Mutating a nanobody against a prolyl 4-hydroxylase domain-containing protein

The target is a prolyl 4-hydroxylase alpha subunit Fe(2+) 2OG dioxygenase domain-containing protein, possibly just one domain of it. Its site combines short stretches of strand with several loops, offering nonpolar side chains, exposed backbone and some charged groups.

Target sequence: MREILKKDIEIARESGIVTFDDGLEMGLHQIRYTAKEGEPAYSSPLWLHRDDEPLVFVHLFNLTENSLGGDNLIASDHKTITNLIRLTSPLETLLLTKKPYHAVTPLGSGDENPAYRDILLVTFMNK

The binder is a nanobody of 113 residues, with this starting sequence: QVQLVESGGGLVQPGRSLRLSCAASGYTVDGRYMAWYRQAPGKQRELVASIFGDDATYYADSVKGRFTISRDNGKNTVYLQMNSLKPEDTAVYYCNVFAYRYWGQGTQVTVSS

Predicted starting complex, target first:
């Protein structure tokens, strides 16, 4: 955890996308998505949206071998998806800059056991 | 219980068109993720096109500009219009709810001279 956050802070500082001043807010969100047999898990929002934060790190901590979906969609607008990106390895990271349109596809279980997708979101925003 | 039935496949010559249908029961297609996949002999199943609840769409690069995904909520059915078909489009085509474990039998599309 600490080493991940130190690297994220270093990258955020070097990016020039945010200003390191008293108004800078850093958000930490640890999230588990759980899909049961026949019951895909949905992210919220379900469809393409832009986050408020100009800089977002999506760190994958766990994706169970039986997982289906849970892919990141990047789009040029509300209607046109240009990229589908699947994080699979522990600590693999997607960096979202300058508020792209994005979504995450539903997560499903490929067998009778639950499937899990665990992420750490690290966000930066000047307020 | 979700049931998805694919139809509309066949044997066609290159350059021709087909429209595939995916009739759903036990699952409302309106406002939901739906996708078409295909599996060619000896290859892994791949995503071809998807449609989101707000009608946003995604297309694989290999089919972009030639295929169109759509839905008819009144018939609870999703379609794949396939134009300018090529031999490399030969595959069994499946529709599915995104990330759903169970698959239908699919519909065979064969593009050959």
């Amino acid at each position: 955890m600490r080493e991940i956050l130190k690297k994220d802070i270093e990258i955020a500082r070097e990016s020039g996308i945010v200003t390191f001043d008293d108004g800078l807010e850093m958000g930490l969100h640890q999230i588990r998505y759980t899909a049961k047999e026949g019951e895909p898990a949905y992210s919220s929002p379900l469809w393409l949206h832009r986050d408020d934060e100009p800089l977002v790190f999506v760190h994958l901590f766990n994706l169970t071998e039986n997982s289906l979906g849970g892919d990141n969609l990047i789009a040029s607008d509300h209607k046109t998806i240009t990229n589908l990106i699947r994080l699979t390895s522990p600590l693999e990271t997607l960096l979202l800059t300058k508020k792209p349109y994005h979504a995450v596809t539903p997560l499903g279980s490929g067998d009778e056991n639950p499937a899990y997708r665990d992420i750490l979101l690290v966000t930066f925003m000047n307020k | 219980q979700v049931q998805l039935v694919e139809s509309g496949g066949g044997l066609v010559q290159p350059g021709r068109s087909l429209r595939l249908s995916c009739a759903a029961s036990g699952y409302t297609v309106d406002g939901r993720y739906m996708a078409w996949y295909r599996q060619a002999p000896g290859k892994q199943r791949e995503l071809v096109a998807s449609i989101f609840g707000d009608d946003a769409t995604y297309y694989a690069d290999s089919v972009k500009g030639r295929f169109t995904i759509s839905r008819d909520n009144g018939k609870n059915t999703v379609y794949l219009q396939m134009n300018s078909l090529k031999p490399e489009d030969t595959a069994v085509y499946y529709c599915n709810v995104f990330a759903y474990r169970y698959w239908g039998q699919g519909t065979q599309v064969t593009v050959s001279s």

Numbering runs sequentially along each chain and follows no antibody scheme. Every structure and binding verdict here comes from computation, with no experimental measurement behind it.

At the start, the binder's CDR1 loop rests on target Leu46, Thr105 and Pro106. CDR2 lies along target Lys79 and Ile81, while CDR3 reaches Glu37, Leu68 and the stretch from Thr105 to Asp111. Each step mutates the best design so far, called the parent, and is compared with it.

Step 1. In the tyrosine 100 to aspartate variant, the interaction with the target is predicted to weaken. This CDR3 tyrosine only grazes target Gly38 and Leu68, and the variant cannot be placed with confidence. A negative charge near target Glu37 and Glu39 may be unwelcome, but that is an inference. The parent stays.

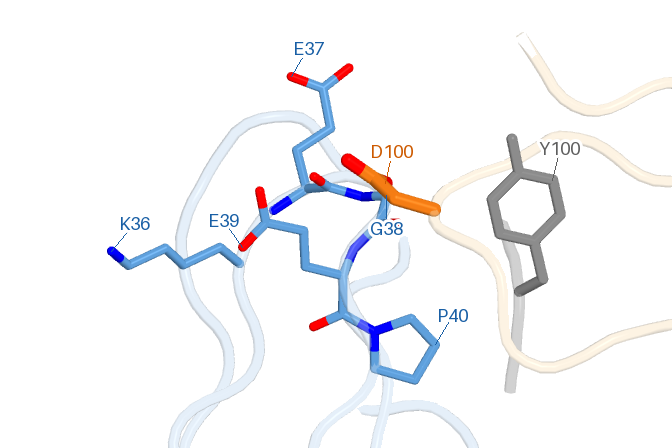
Tyrosine 100 to aspartate, overlaid on the parent's pose near target Glu37, Gly38 and Glu39, with the old side chain gray, the new one orange and target residues blue. Here and below, any dashes link polar atoms that lie close in one sampled model; only those that persist from model to model count as bonds in the text.

Step 2. From what the model says, combining tyrosine 27 to tryptophan, alanine 99 to asparagine and arginine 101 to proline likely diminishes binding. In the parent, Tyr27 of CDR1 brushes target Tyr42. In CDR3, Ala99 packs against target Leu68, Pro106 and Leu107, and Arg101 forms a salt bridge with Glu37. No reliable pose emerges, and the blame cannot be divided among the mutations, so none is kept.

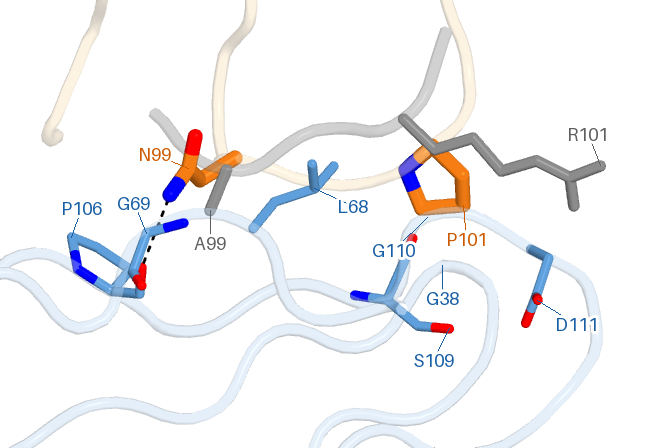
Alanine 99 to asparagine and arginine 101 to proline, with target Leu68, Pro106, Gly110 and Asp111.

Step 3. In this binder, tyrosine 58 to leucine is predicted to reduce binding. The CDR2 ring lies against target Ile81 and Leu84. Leucine is also hydrophobic, but its shorter, branched shape may cover that patch less well. With the variant's position uncertain, this remains a guess. Tyr58 stays.

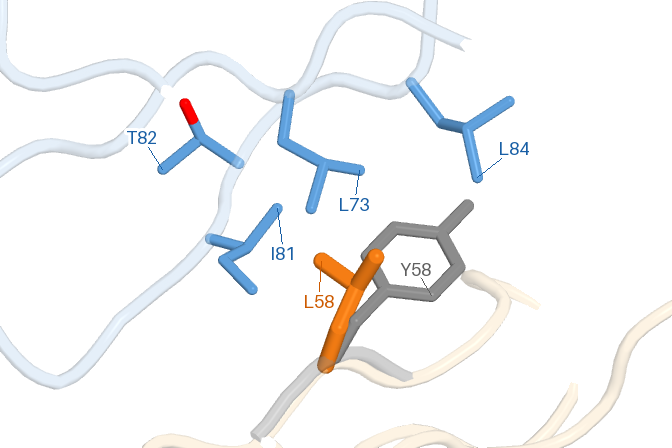
Tyrosine 58 to leucine, overlaid on the parent's pose beside target Ile81 and Leu84.

Step 4. Carrying tyrosine 100 to phenylalanine, the binder is expected to interact more weakly than the parent does. Only a hydroxyl is removed, yet the model no longer settles on a pose. The tyrosine's faint contacts with target Gly38 and Leu68 do not explain this. The mutation is dropped.

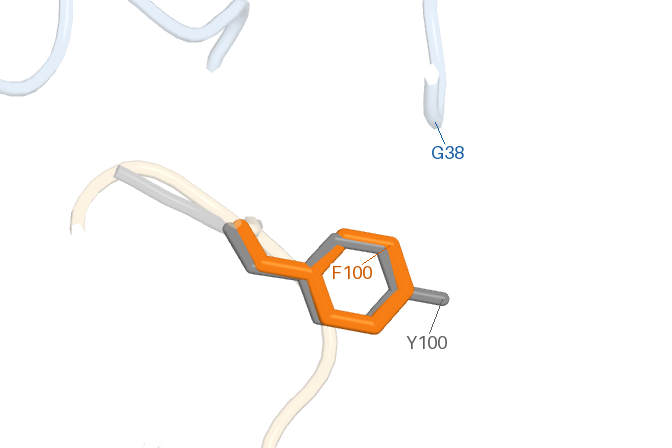
Tyrosine 100 to phenylalanine, near target Gly38.

Step 5. In the tyrosine 100 to alanine variant, the modelled interaction is weakened. Trimming the side chain to a methyl would withdraw it from target Gly38 and Leu68 without offering anything new. No dependable pose is found, and the parent stands.

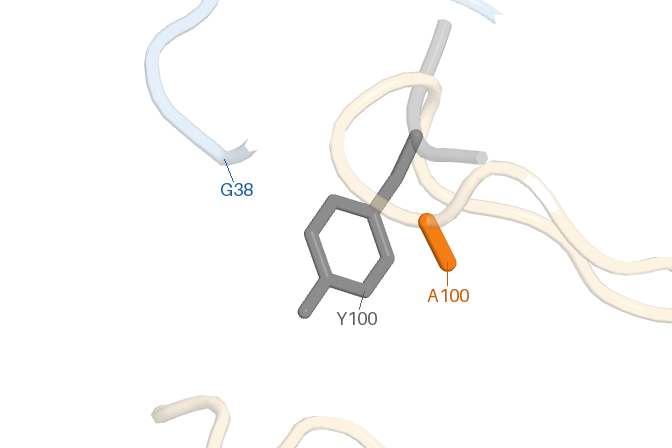
Tyrosine 100 to alanine, near target Gly38.

Step 6. According to the model, arginine 101 to glycine likely diminishes binding. Besides pairing with target Glu37, the arginine packs against Gly110 and Asp111 and hydrogen bonds to their backbone. Glycine gives up that side chain and makes CDR3 more flexible. Either could contribute, and the uncertain pose cannot separate them. The mutation is discarded.

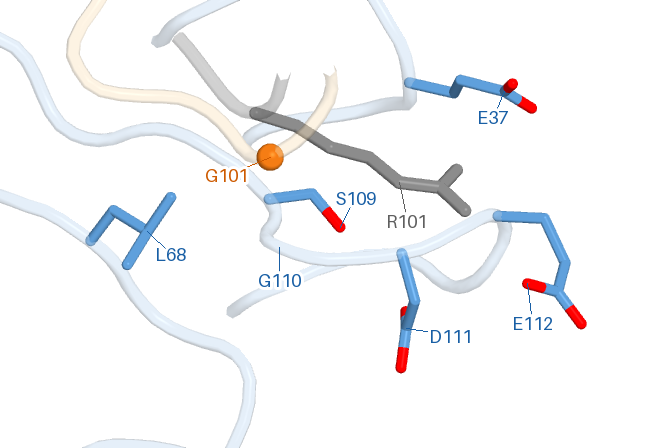
Arginine 101 to glycine, with target Glu37, Gly110 and Asp111.

Step 7. In this binder, tyrosine 100 to serine reduces predicted binding. Serine keeps a hydroxyl but holds it close to the backbone, probably too far away to replace the ring's light touch on target Gly38 and Leu68. The placement is unreliable, and the parent is unchanged.

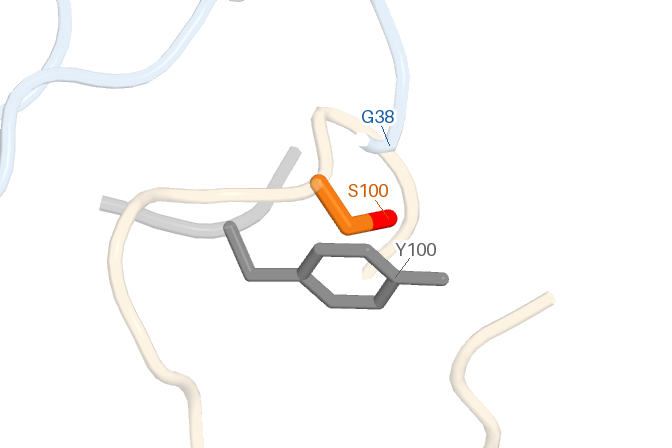
Tyrosine 100 to serine, near target Gly38.

Step 8. Carrying threonine 57 to serine, tyrosine 58 to serine and tyrosine 100 to leucine, the binder forms a weaker predicted interaction than the parent. Thr57 of CDR2 pairs its backbone with that of target Lys79 and Ile81, which serine could also do in principle. Serine at 58, however, offers little surface for target Ile81 and Leu84. No trustworthy pose results and no mutation is isolated, so the set is dropped.

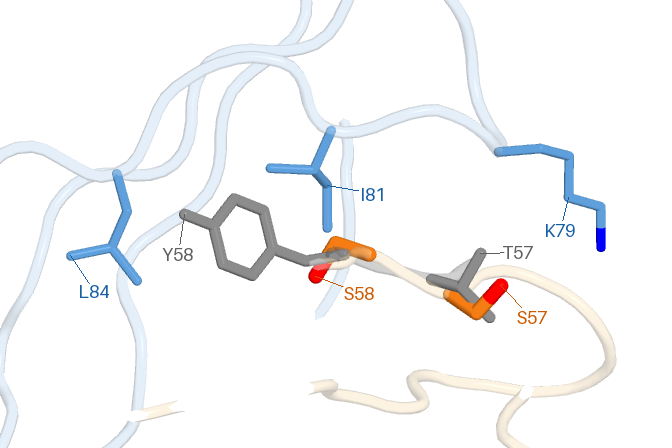
Threonine 57 to serine and tyrosine 58 to serine, overlaid on the parent's pose with target Lys79, Ile81 and Leu84.

Step 9. In the glycine 31 to serine variant, the computed interaction is weakened. This CDR1 glycine only skims target Leu46, so contacts say little about why the pose becomes uncertain. Glycine permits backbone angles that other residues resist, and the loop may rely on that. Gly31 stays.

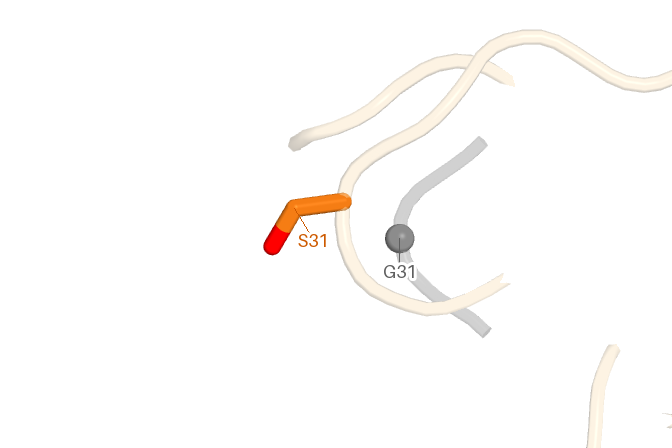
Glycine 31 to serine, with no target residue close enough to be drawn.

Step 10. From what the model says, phenylalanine 98 to methionine, alanine 99 to glycine and tyrosine 100 to glycine together likely diminish binding. In the parent, Phe98 covers target Thr105 and Pro106, with Ala99 packed alongside. A flexible methionine followed by adjacent glycines could leave CDR3 too loose to hold a shape. The variant has no convincing placement and is set aside.

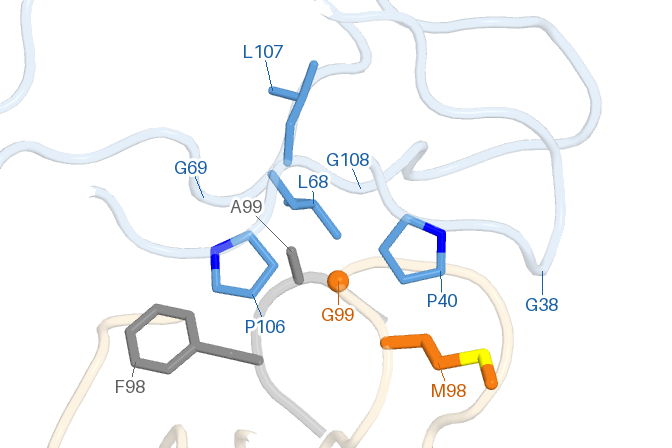
Phenylalanine 98 to methionine and alanine 99 to glycine, with target Pro40, Leu68, Pro106 and Leu107.

Step 11. In this binder, tyrosine 100 to glycine alone is expected to reduce binding, again without a settled pose. Very different replacements here have now fared alike, although the tyrosine hardly meets target Gly38 and Leu68. The starting pose may simply be easy to upset. The parent is retained.

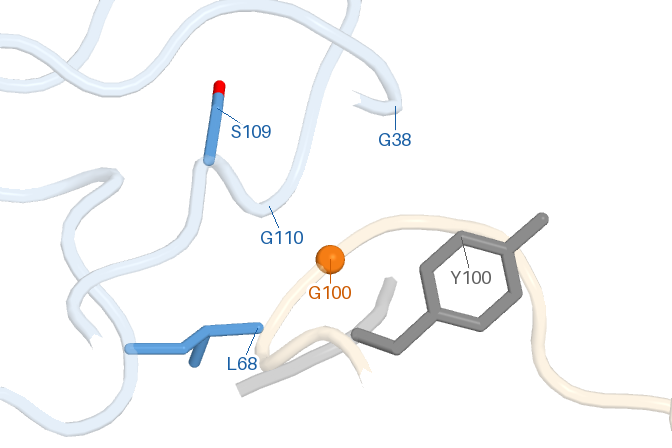
Tyrosine 100 to glycine, with target Gly38, Leu68, Ser109 and Gly110.

Step 12. Carrying tyrosine 33 to valine, alanine 56 to glutamate and alanine 99 to threonine, the binder has a weaker modelled interaction than the parent. Tyr33 of CDR1 packs against target Leu46, Thr105 and Pro106 and hydrogen bonds to the Leu46 backbone, a reach valine lacks. Glutamate adds charge where Ala56 of CDR2 meets target Lys79, and threonine adds a branch beside target Leu68. The pose is too doubtful to single out a cause, and none is kept.

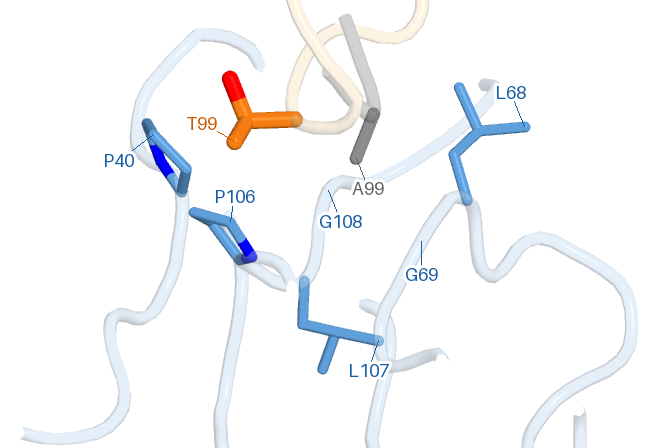
Alanine 99 to threonine, with target Leu68, Gly69, Pro106 and Leu107.

Step 13. In the variant with aspartate 54 to lysine, alanine 56 to glycine and tyrosine 58 to tryptophan, the predicted interaction is weakened. In the parent's CDR2, Asp54 lies against target Trp47 and hydrogen bonds through its backbone to Lys79. The mutations reverse a charge near that lysine, remove a methyl that touches it and enlarge the ring over target Ile81 and Leu84. Any of these might explain why no firm pose appears. The parent stays.

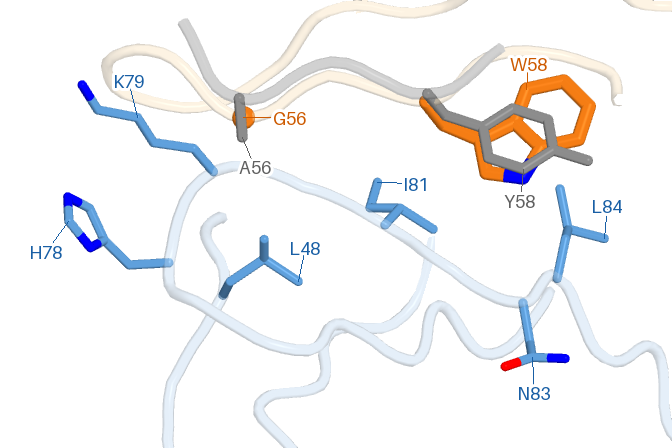
Alanine 56 to glycine and tyrosine 58 to tryptophan, with target Lys79, Ile81 and Leu84.

Step 14. According to the model, tyrosine 58 to alanine, arginine 101 to tyrosine and tyrosine 102 to histidine together likely diminish binding. They remove the ring over target Ile81 and Leu84 and replace the CDR3 side chains that bond to target Glu37. With separate regions altered and no credible pose, the cause stays open. These mutations are dropped.

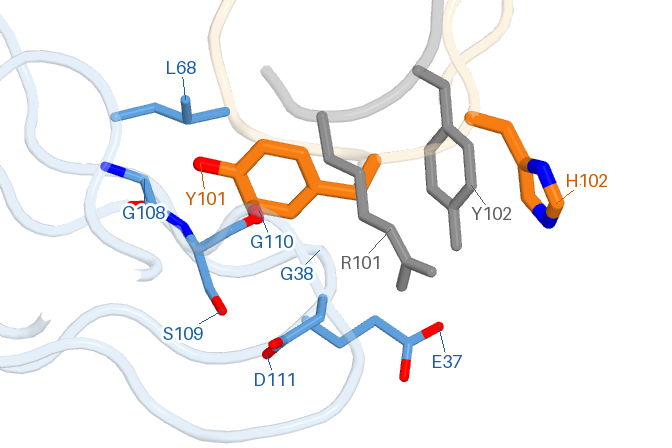
Arginine 101 to tyrosine and tyrosine 102 to histidine, with target Glu37, Gly110 and Asp111.

Step 15. In this binder, phenylalanine 98 to aspartate, tyrosine 100 to leucine and arginine 101 to proline together greatly boost predicted binding. Asp98 gives up the old contact with target Thr105, stays against Pro106 and hydrogen bonds to Tyr42. Leu100 packs against target Gly38 and Pro40, where tyrosine made only glancing contact with Gly38. Pro101 still meets target Gly110 but abandons the Glu37 salt bridge and the arginine's backbone hydrogen bonds. Elsewhere, binder Arg32 gains a hydrogen bond to target Tyr42, and binder Phe52 trades Ile81 for Leu46 and Trp47. Binder Tyr33 loses its bond to the Leu46 backbone, and Ala99 leaves Leu107. A stiffer CDR3 with a polar anchor may seat the binder better, but no single mutation can take the credit: Leu100 and Pro101 each appeared in an earlier, poorer combination. This variant becomes the parent.

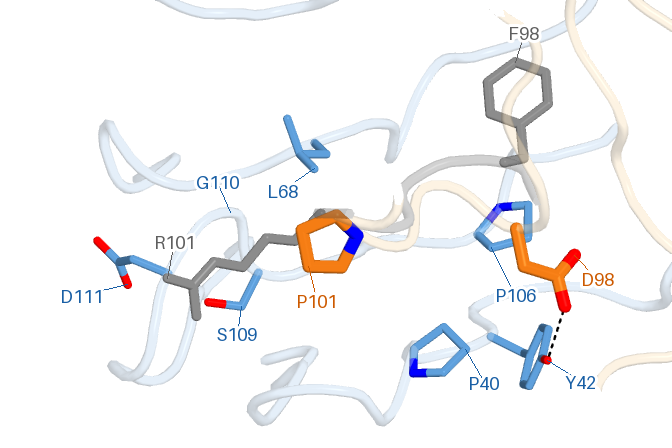
Phenylalanine 98 to aspartate and arginine 101 to proline, with target Pro40, Tyr42, Pro106 and Gly110.

Step 16. Carrying alanine 99 to asparagine, the binder forms a stronger predicted interaction than its new parent. Alanine here packs only against target Leu68. Asparagine keeps that contact, adds Gly69 and hydrogen bonds to Thr105 and the Pro106 backbone, so its small amide appears well matched to these polar groups. Binder Asp98 also gains packing against target Pro40 and Tyr42, and Pro101 against Leu68. The same mutation fared poorly in step 2 in different company, which suggests that context matters. Asn99 is carried forward.

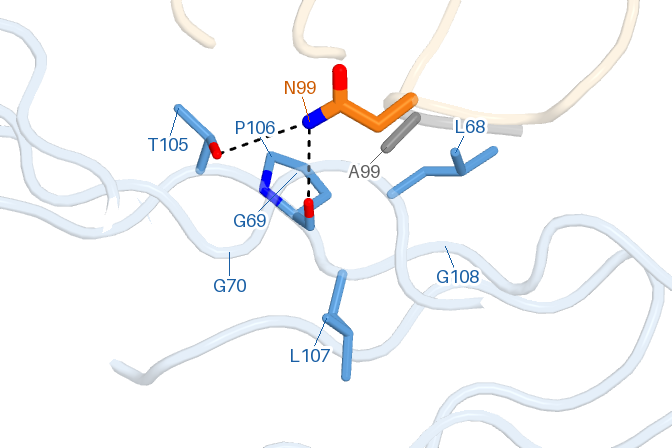
Alanine 99 to asparagine, with target Leu68, Gly69, Thr105 and Pro106.

Step 17. In the methionine 34 to valine variant, the modelled interaction is essentially preserved. Neither side chain at this CDR1 position makes lasting contact with the target, which fits the neutral result. The parent keeps Met34.

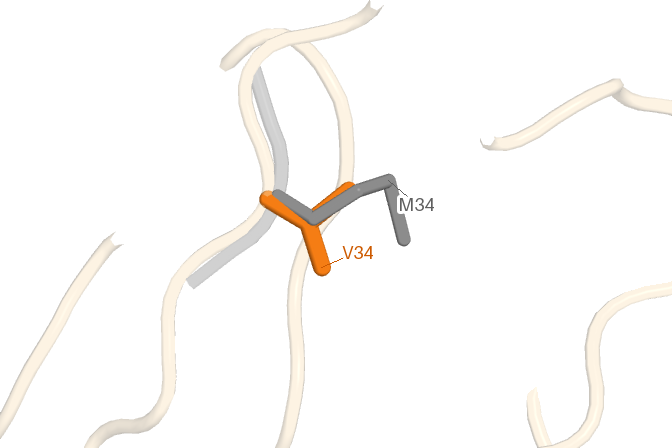
Methionine 34 to valine, with no target residue near enough to be drawn.

Step 18. From what the model says, proline 101 to phenylalanine likely diminishes binding. Phenylalanine retains target Leu68 and Gly110 but loses Ser109, and binder Asn99 loses its hydrogen bond to Thr105. Binder Asp54 gains a backbone bond to target Leu46 and Tyr102 reaches Gly38, evidently without compensating. Proline may hold CDR3 in the shape Asn99 needs, and it stays.

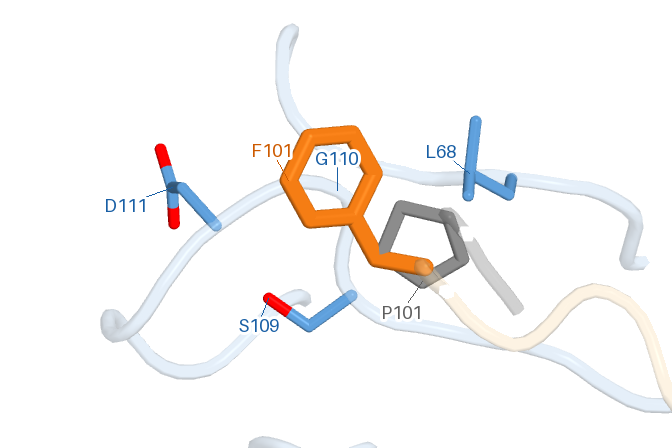
Proline 101 to phenylalanine, with target Leu68, Ser109 and Gly110.

Step 19. In this binder, alanine 56 to tyrosine is predicted to reduce binding. The alanine now nestles against target Leu48, Lys79 and Ile81. Tyrosine keeps Leu48 and Lys79 and reaches Trp47 and His78, but leaves Ile81, while binder Phe52 loses Trp47, Leu73 and Ala103. The larger ring seems to gain its contacts by displacing a neighbor. Ala56 stays.

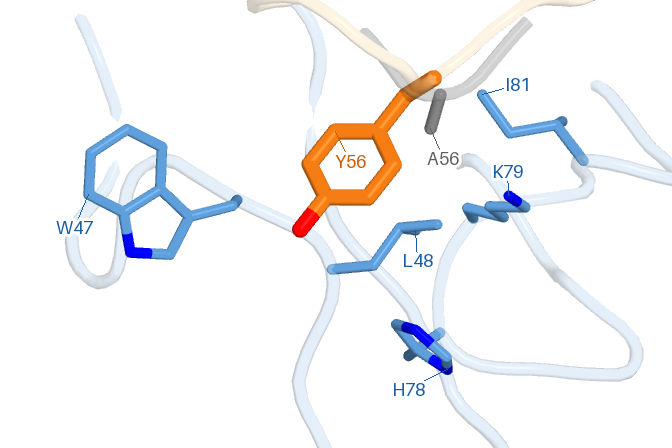
Alanine 56 to tyrosine, with target Trp47, Leu48, His78, Lys79 and Ile81.

The best design overall comes from step 16 and differs from the start only in CDR3, at Asp98, Asn99, Leu100 and Pro101. Its predicted binding is far better than the starting design's, though its modelled interface is only moderately confident.

Final sequence: QVQLVESGGGLVQPGRSLRLSCAASGYTVDGRYMAWYRQAPGKQRELVASIFGDDATYYADSVKGRFTISRDNGKNTVYLQMNSLKPEDTAVYYCNVDNLPYWGQGTQVTVSS

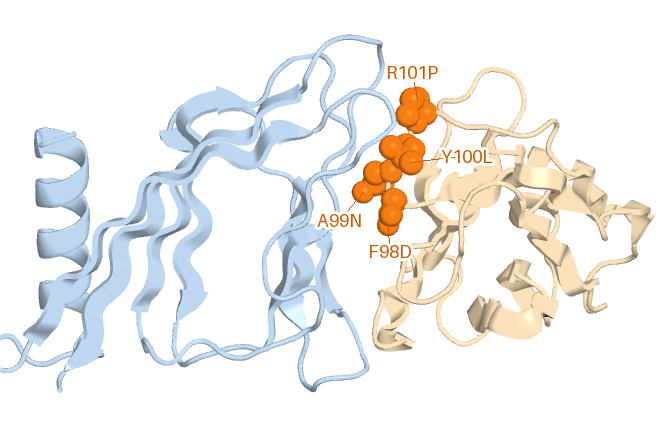
The whole final complex, with the target pale blue, the binder pale orange and the side chains that differ from the start as orange spheres.

For this target, the predictions favor a compact CDR3 whose residues work together. Aspartate at binder position 98 bonds to target Tyr42, and asparagine at 99 to Thr105 and the Pro106 backbone. Leucine at 100 covers target Gly38 and Pro40, and proline at 101 fits against Leu68, Ser109 and Gly110. Single mutations support Asn99 and Pro101 in this setting, whereas Asp98 and Leu100 are supported only as part of a group. The starting salt bridge to target Glu37 is dispensable in this arrangement.

In CDR2, the predictions favor keeping a small side chain at 56 and tyrosine at 58, over target Ile81 and Leu84. The final model also has binder Phe52 against target Leu46, Trp47, Leu73 and Ala103, Asp54 at Trp47 and Leu48, and the Thr57 backbone paired with Lys79 and Ile81. In CDR1, Arg32 bonds to target Tyr42 and Tyr33 covers Thr105 and Pro106. These last five binder positions were never mutated alone, so their needs are less certain.

The predictions argue against a bulky ring at 56 or 101. On the starting design, they also disfavor leucine at 58, serine at 31, glycine at 101 and every lone replacement tried at 100.